# Design review: a nanobody against a Verrucomicrobiales nucleotidyltransferase

The target was a nucleotidyltransferase family protein from Verrucomicrobiales, possibly a single domain of it. The site lay mainly across its strands and adjoining loops. All structures and binding outcomes here were computed, and none came from an assay.

Target sequence: MILSQELIHIVNAMANEGIAYAVCGGFAVGLHGYPRMTFDLDLLIQESDVGRFAAAVRPLGFDVVAGTFAFRRGTPQETRFWRVSKHDGPDHLVLDALLVTPVFEKVWQTRQRMEFDGHEVWVVSRDGLAIMKTLSGRAKDLADLKNLGILPGDEEQPEPV

Starting nanobody (VHH): QVQLQESGGGLEQPGGSLRLSCATSGVSSNLQEIGWYRQAPGKQRELVATFLRDGDTMYADFVEGRFTISRDNAKNTVYLQMNGLRPEDTAVYYCHALILNRARGMNRLYWGQGTQVTVSS

The two are predicted to dock like this:
């Protein structure tokens, strides 16, 4: 199971079904020129598209549905997402579809097209990543913001994990 | 060796409460998530609540504020406090751990044996 190949299969399925999306999370940081180890896939989609999204990725092996979840429920940083997984022997790949809500509306509106390995991929913008990672506020998110040139990059490096 | 052992299931009435426990061992610094799934008769397993790596928590929408996940690191135990139980909460509840295998660059999911929760209708 190769993460970039799984992403290519997913984005091609999205395009074939006409489902709007944007790659976000750690893979998106890599697409913006700062690759780091990432072990799951994160997409931003409209909540109304969850059913179509689920159907599109099921033939790709994403058939272990976990459901819809809320991170930091009841706060201004609340994030809702739909989770599905793919098993390949002992390997477990999490695919999170983050749902466009008012806090992510600007992220959605500024999503941009990129080429990755000869495929068209929609990705959250650098400013969109800044919004998402600022809401998260974790140490690794601060490092991503510095690498992307959104925060000063010369003061501190993220602590080792 | 990762080991997960659930306890605390049982029979309750609607509106009642139960506290599930998951004793853990062999859980490494590569732990990504630890928490609870459930499987109702004839349904697929579904995620109920989990701790994320940085200590944040997340809950399925169907929980609706009724369940609380917690942990006691000194006892290596994860808990699920279930309040306001409903007949649709009837299921086998499984402890799970999602652990990164750095050599493969992939996560691996581990399960306990499950504990039955039954809520009378």
């Amino acid at each position: 199971m190769i993460l970039s190949q799984e992403l290519i299969h997913i984005v091609n399925a999205m395009a074939n079904e006409g489902i709007a999306y944007a790659v976000c999370g750690g893979f998106a940081v890599g697409l913006h020129g700062y690759p780091r180890m990432t072990f799951d896939l994160d997409l931003l989609i409209q909540e109304s598209d969850v059913g179509r999204f689920a159907a599109a990725v099921r033939p790709l092996g994403f058939d272990v549905v976990a459901g819809t979840f809320a991170f930091r429920r009841g706060t201004p940083q609340e994030t809702r997402f739909w989770r599905v997984s793919k098993h390949d022997g002992p390997d477990h790949l999490v695919l999170d579809a983050l749902l466009v809500t008012p806090v992510f509306e600007k992220v959605w509106q500024t999503r941009q097209r990129m080429e990755f390995d000869g495929h068209e991929v929609w990705v959250v913008s650098r400013d969109g990543l800044a919004i998402m990672k600022t809401l998260s506020g974790r140490a690794k998110d601060l490092a991503d913001l510095k690498n992307l040139g959104i925060l000063p990059g010369d003061e501190e490096q993220p602590e080792p994990v | 060796q990762v080991q997960l052992q659930e306890s605390g299931g049982g029979l309750e009435q609607p509106g009642g409460s139960l506290r599930l426990s998951c004793a853990t061992s062999g859980v490494s610094s590569n732990l990504q998530e630890i928490g609870w799934y459930r499987q109702a008769p004839g349904k697929q397993r579904e995620l109920v609540a989990t701790f994320l790596r940085d200590g944040d928590t997340m809950y399925a929408d169907f929980v609706e504020g009724r369940f609380t996940i917690s942990r006691d690191n000194a006892k290596n135990t994860v808990y699920l406090q279930m309040n306001g139980l409903r007949p649709e909460d009837t299921a086998v509840y499984y402890c799970h751990a999602l652990i990164l295998n750095r050599a493969r660059g992939m996560n691996r999911l581990y399960w306990g044996q499950g504990t039955q929760v039954t809520v009378s209708s």

Numbering runs sequentially along each chain, without an antibody scheme. Initially, the binder's CDR2 and nearby framework lay against target T68 to R72 and F81, while CDR3 met target F39 and P90 to H92. Each candidate was made from, and compared with, the best design so far, called the baseline. All substitutions were in the binder.

## The two strand edges and their charged neighbours

Candidate 1, Y59D + M106V, was far more likely to bind than the start, by the model, and became the baseline. Binder D59 kept the backbone hydrogen bond with target A70 and added packing, a backbone hydrogen bond and a salt bridge with target R73. Binder V106 stayed against target D91 but lost target M1, and binder R108 gained a salt bridge to D91. Charge pairing with R73 plausibly helped, although the two substitutions were not separated.

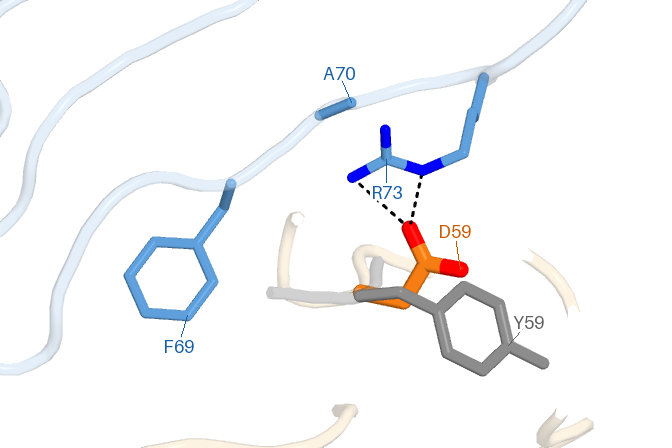
Y59D beside target F69, A70 and R73, with the old side chain gray, the new one orange and target residues blue. Only one of the repeated predictions is pictured each time, with dashes for its possible hydrogen bonds; the text follows the consensus of the predictions, so the two can differ.

Candidate 2, D54A + M58D + L98N, was predicted to be severely damaging and was dropped. It could not be placed reliably on the target. In the baseline, binder D54 paired with target R138, M58 rested on target F71 and F81, and L98 on target H92. Losing a salt bridge or putting a charge against aromatic rings could each have been costly.

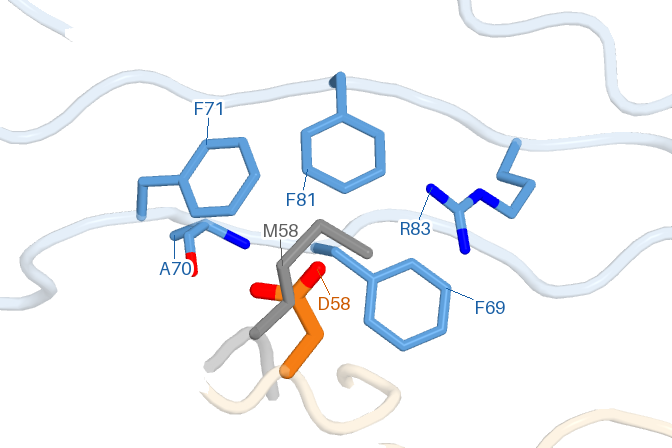
M58D with target F69, F71, F81 and R83.

By the model, candidate 3, R104S + R108S, was less likely to bind, and the baseline stood. Both arginines had formed salt bridges with target D91. Binder S104 made no lasting contact and S108 only grazed target P90, suggesting that this acidic spot preferred long, positive side chains.

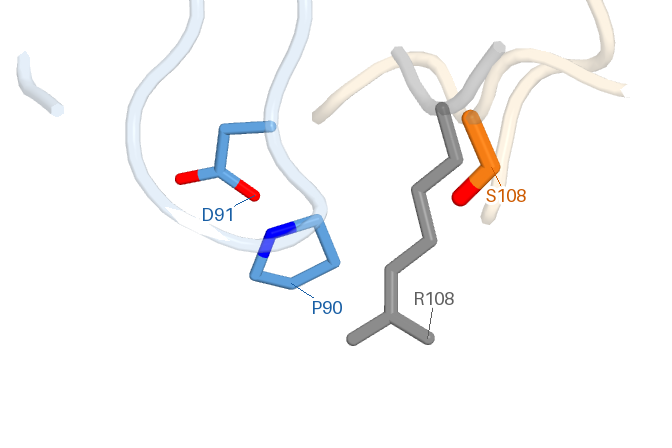
R108S with target P90 and D91.

For candidate 4, M58Y + N107Y + R108E, the prediction was severe damage, and it was set aside. No dependable complex emerged. Binder M58 had lain on target F71 and F81, and N107 had hydrogen-bonded to the backbone of target F39 and H92. The tyrosines may have fitted poorly, or E108 may have repelled target D91, the arginine's former partner.

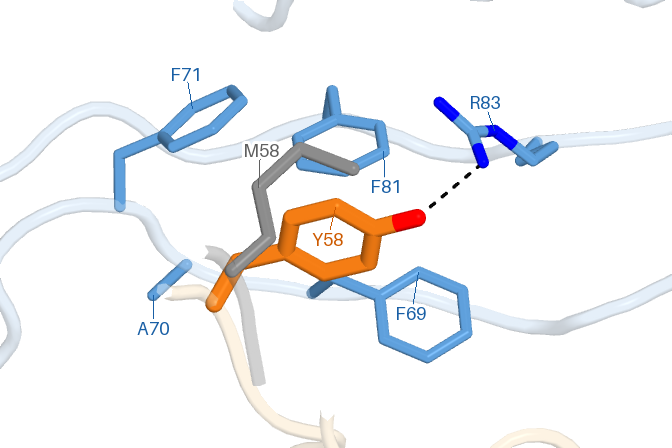
M58Y with target F69, F71, F81 and R83.

Candidate 5, L98Y + R104Q, was predicted to be damaging and was not kept. Binder Y98 retained target H92 and also reached target V94, but Q104 replaced the salt bridge to target D91 with a faint contact. The lost charge offered one explanation, consistent with candidate 3.

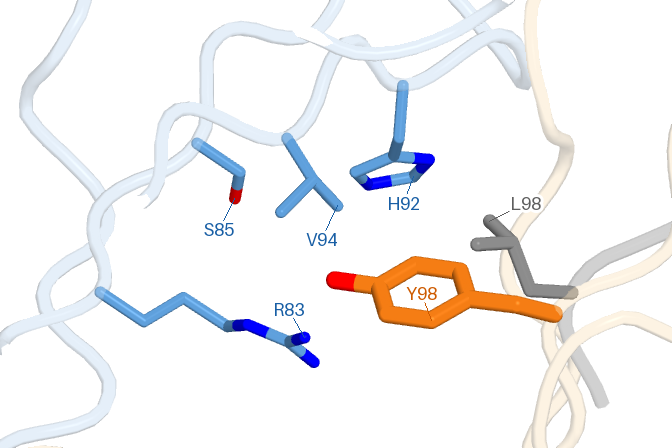
L98Y with target R83, S85, H92 and V94.

## CDR2, target R73 and the aromatic patch

Candidate 6, D59Y + L109I, was less likely to bind in the model and was discarded. Restoring tyrosine gave up the salt bridge and hydrogen bonds at binder position 59, leaving glancing contacts with target F69, A70 and R73. Binder I109 sat on target H92 as leucine had, so the aspartate's removal seemed the likelier cause.

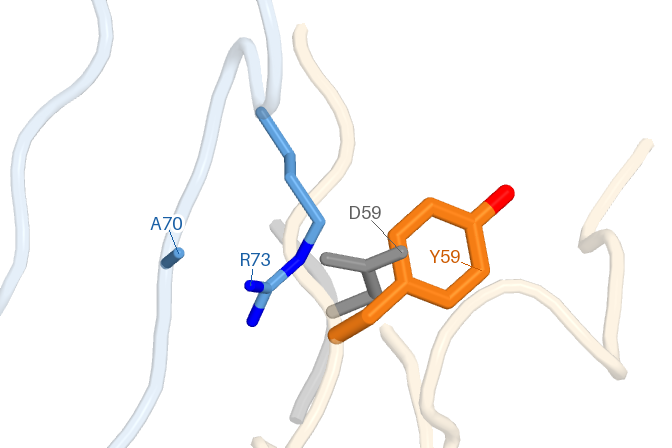
D59Y with target A70 and R73.

Candidate 7, D59G + L109I, was predicted to be strongly damaging, leaving the baseline unchanged. Binder G59 kept only the backbone hydrogen bond to target R73, while I109 again met target H92. This design differed from candidate 6 only at position 59, so the larger loss pointed to glycine, perhaps through its flexibility and lack of a side chain.

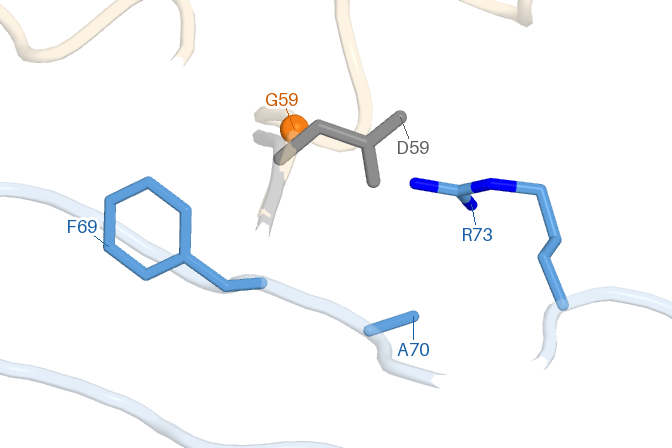
D59G with target F69, A70 and R73.

Candidate 8, D56E + M58F, was predicted to be advantageous, and both substitutions were carried forward. Binder E56 preserved the packing on target F71 and the salt bridge with target R72. Binder F58 extended methionine's contacts with target F71 and F81 to include target F69 and R83. A nonpolar ring probably filled this aromatic patch more fully, though E56 may also have contributed.

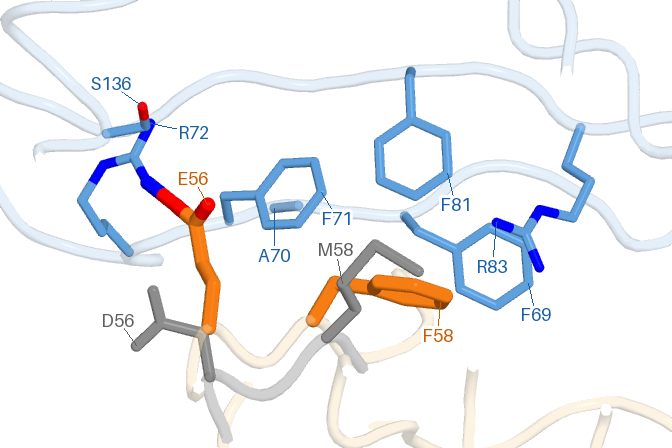
D56E + M58F with target F69, F71, R72, F81 and R83.

## CDR3 around target H92 and F39

With L98Y + R108P, candidate 9 was much less likely to bind, by the model, and was rejected. Binder Y98 again added target V94 to its contact with H92, while P108 scarcely reached target P90, where arginine had rested. Proline removed a positive charge and may have constrained the loop. Both designs containing Y98 fell behind despite its extra contact, but neither tested it alone.

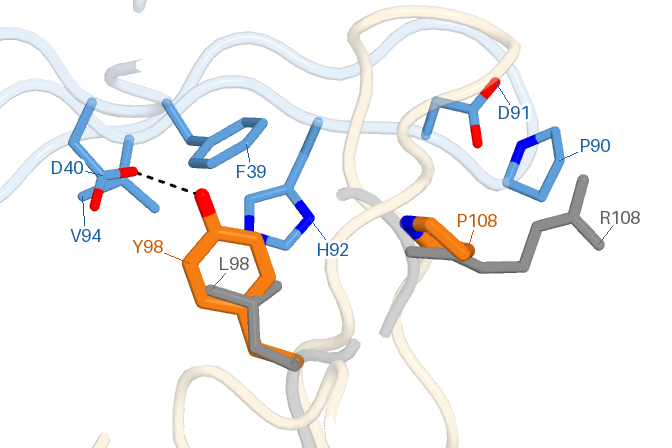
L98Y + R108P with target P90, D91, H92 and V94.

Candidate 10, L52F + L98I + L100D, was computed to be damaging and went no further. The new side chains kept their predecessors' partners: target F71, H92 and F39, respectively. Binder R102 gained packing on target M37 and F39, and R104 on target D91, while R108 left target P90. These contacts did not clearly explain the result, although aspartate was chemically a poor match for the F39 ring.

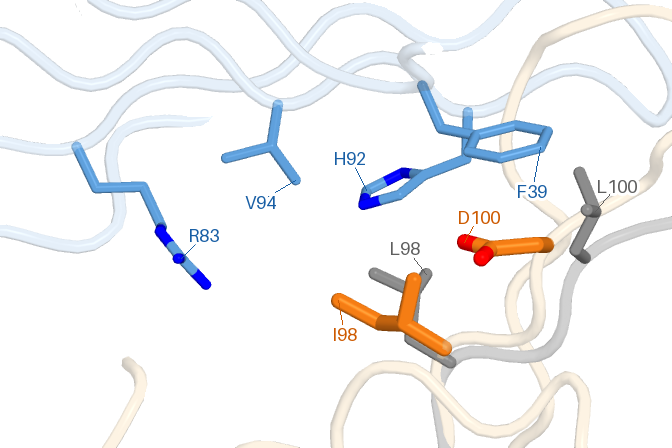
L98I + L100D with target F39, R83, H92 and V94.

The model rated candidate 11, L98T + N107L + L109T, more likely to bind, and it became the baseline. Binder L107 kept the backbone pairing with target H92, added a further hydrogen bond to it through the backbone, and settled against H92 and target V94. Both threonines only brushed H92, where the leucines had packed. Nonpolar contact thus shifted to position 107, which may have been better placed to supply it, but no substitution was isolated.

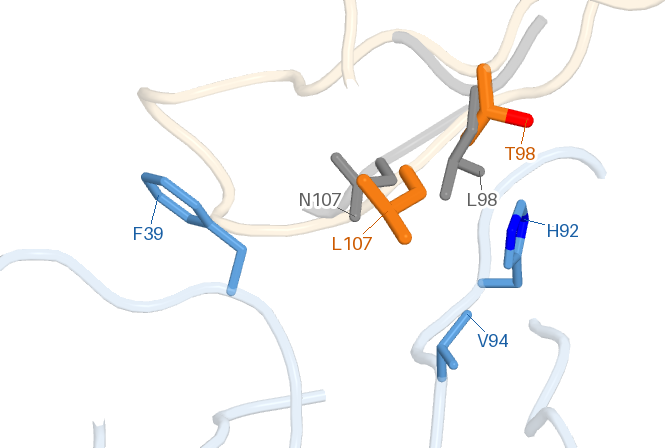
L98T + N107L with target F39, H92 and V94.

## CDR2 along target F69 to R73

Candidate 12, F58Y + D59W, was predicted to be severely damaging and was dropped. The model found no trustworthy arrangement of the pair. Tryptophan could not replace binder D59's salt bridge with target R73, and tyrosine would bring a hydroxyl to the aromatic patch that binder F58 had occupied. Either could have mattered.

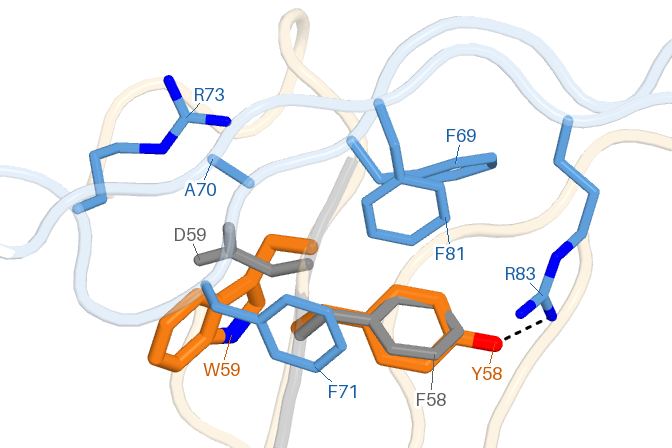
F58Y + D59W with target F69, F71, R73 and F81.

Candidate 13, E56D + D59Y, was far less likely to bind, by the model, so the baseline held. Its position on the target was likewise uncertain. Both substitutions restored starting residues. Binder D56 had earlier made the same contacts as E56, with target F71 and R72, so suspicion fell mainly on losing the charge opposite target R73.

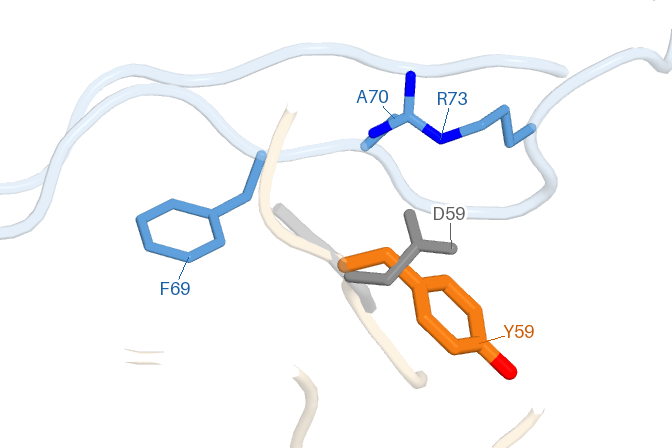
D59Y, laid onto the earlier design's pose, with target F69, A70 and R73.

In candidate 14, T57V + F58I was predicted to be damaging and was not adopted. Binder position 57 remained marginal to the interface. Binder I58 kept target F69, F71 and F81 and gained target A70, but lost target R83. Binder D54 also recovered its salt bridge with target R138. A flat ring may have suited the patch and its arginine better than a branched chain, although valine's share was unknown.

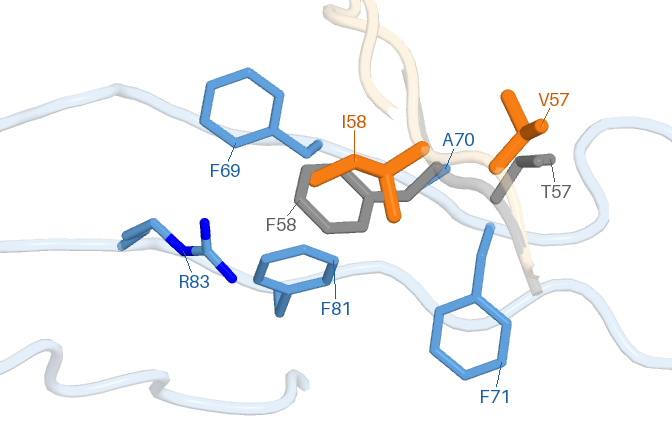
T57V + F58I with target F69, A70, F71, F81 and R83.

## The target's F39 and R138 loops

Candidate 15, Q32F + L107S, was much less likely to bind according to the model and was set aside. Binder position 32 traded a light touch on target F39 for one on target D40. Binder S107 still hydrogen-bonded with target H92 but lost the packing on H92 and V94, and binder D59 no longer packed against target R73. New contacts with target A66 and R138 did not compensate. This supported, without proving, a role for leucine at 107.

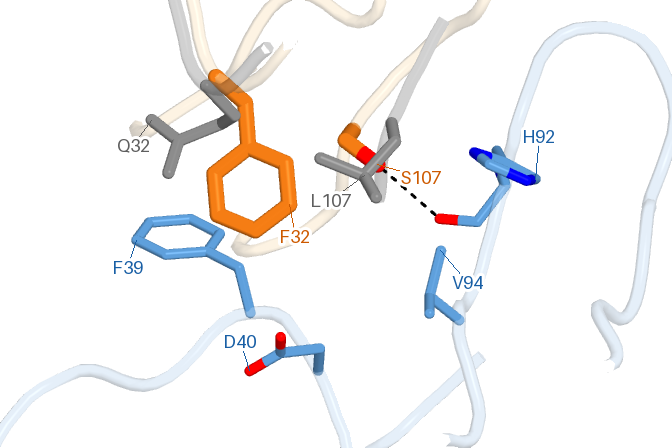
Q32F + L107S with target F39, D40, H92 and V94.

Candidate 16, D54Q + G105W + T109V, was predicted to be damaging and was not kept. Binder Q54 stayed on target R138, and V109 sat more closely on target H92. Where glycine had skimmed target L93, W105 lay across target M37, T38 and F39 and hydrogen-bonded to the T38 backbone. Binder Q32 and L107 also gained F39. However, binder F58 lost target R83, D59 lost its packing on target R73, and L107 lost a hydrogen bond to H92. The added bulk may have shifted the nanobody away from established contacts.

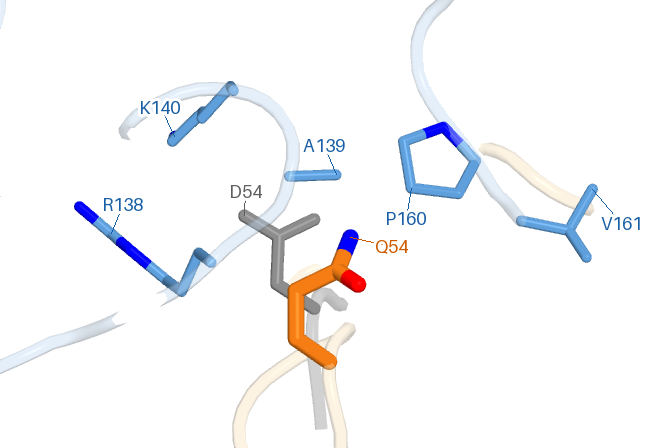
D54Q with target R138, A139 and K140.

## The whole interface

The best design was candidate 11, carrying D56E + M58F + Y59D + L98T + M106V + N107L + L109T. By the model, it was far more likely to bind than the start, and its interface was predicted with confidence.

Final sequence: QVQLQESGGGLEQPGGSLRLSCATSGVSSNLQEIGWYRQAPGKQRELVATFLRDGETFDADFVEGRFTISRDNAKNTVYLQMNGLRPEDTAVYYCHATILNRARGVLRTYWGQGTQVTVSS

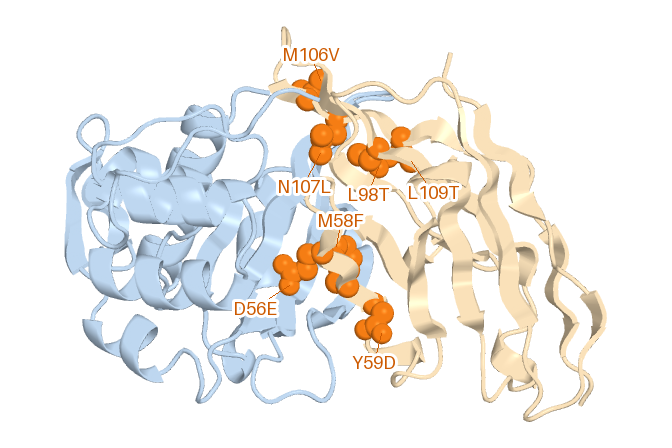
The final complex, with the target pale blue, the binder pale orange and side chains that differ from the start as orange spheres.

In CDR2, the predictions favored aspartate at binder position 59 facing target R73, phenylalanine at 58 among target F69, F71, F81 and R83, and an acid at 56 beside target R72. In CDR3, they favored leucine at 107 against target H92 and V94, arginines at 104 and 108 near target D91, and leucine at 100 on target F39. Backbone pairing with target T68, A70 and H92 underlay these contacts, supported by binder E33, L47, A60 and D61, which were never varied.

The predictions disfavored designs that replaced binder D59, removed either of those arginines, put aspartate, tyrosine or isoleucine at 58, or added bulky rings at 98 or 105. Because substitutions always came in groups, these preferences remained inferences. Overall, the favored binder matched the target's charges and covered its aromatic surfaces without giving up established contacts for new ones.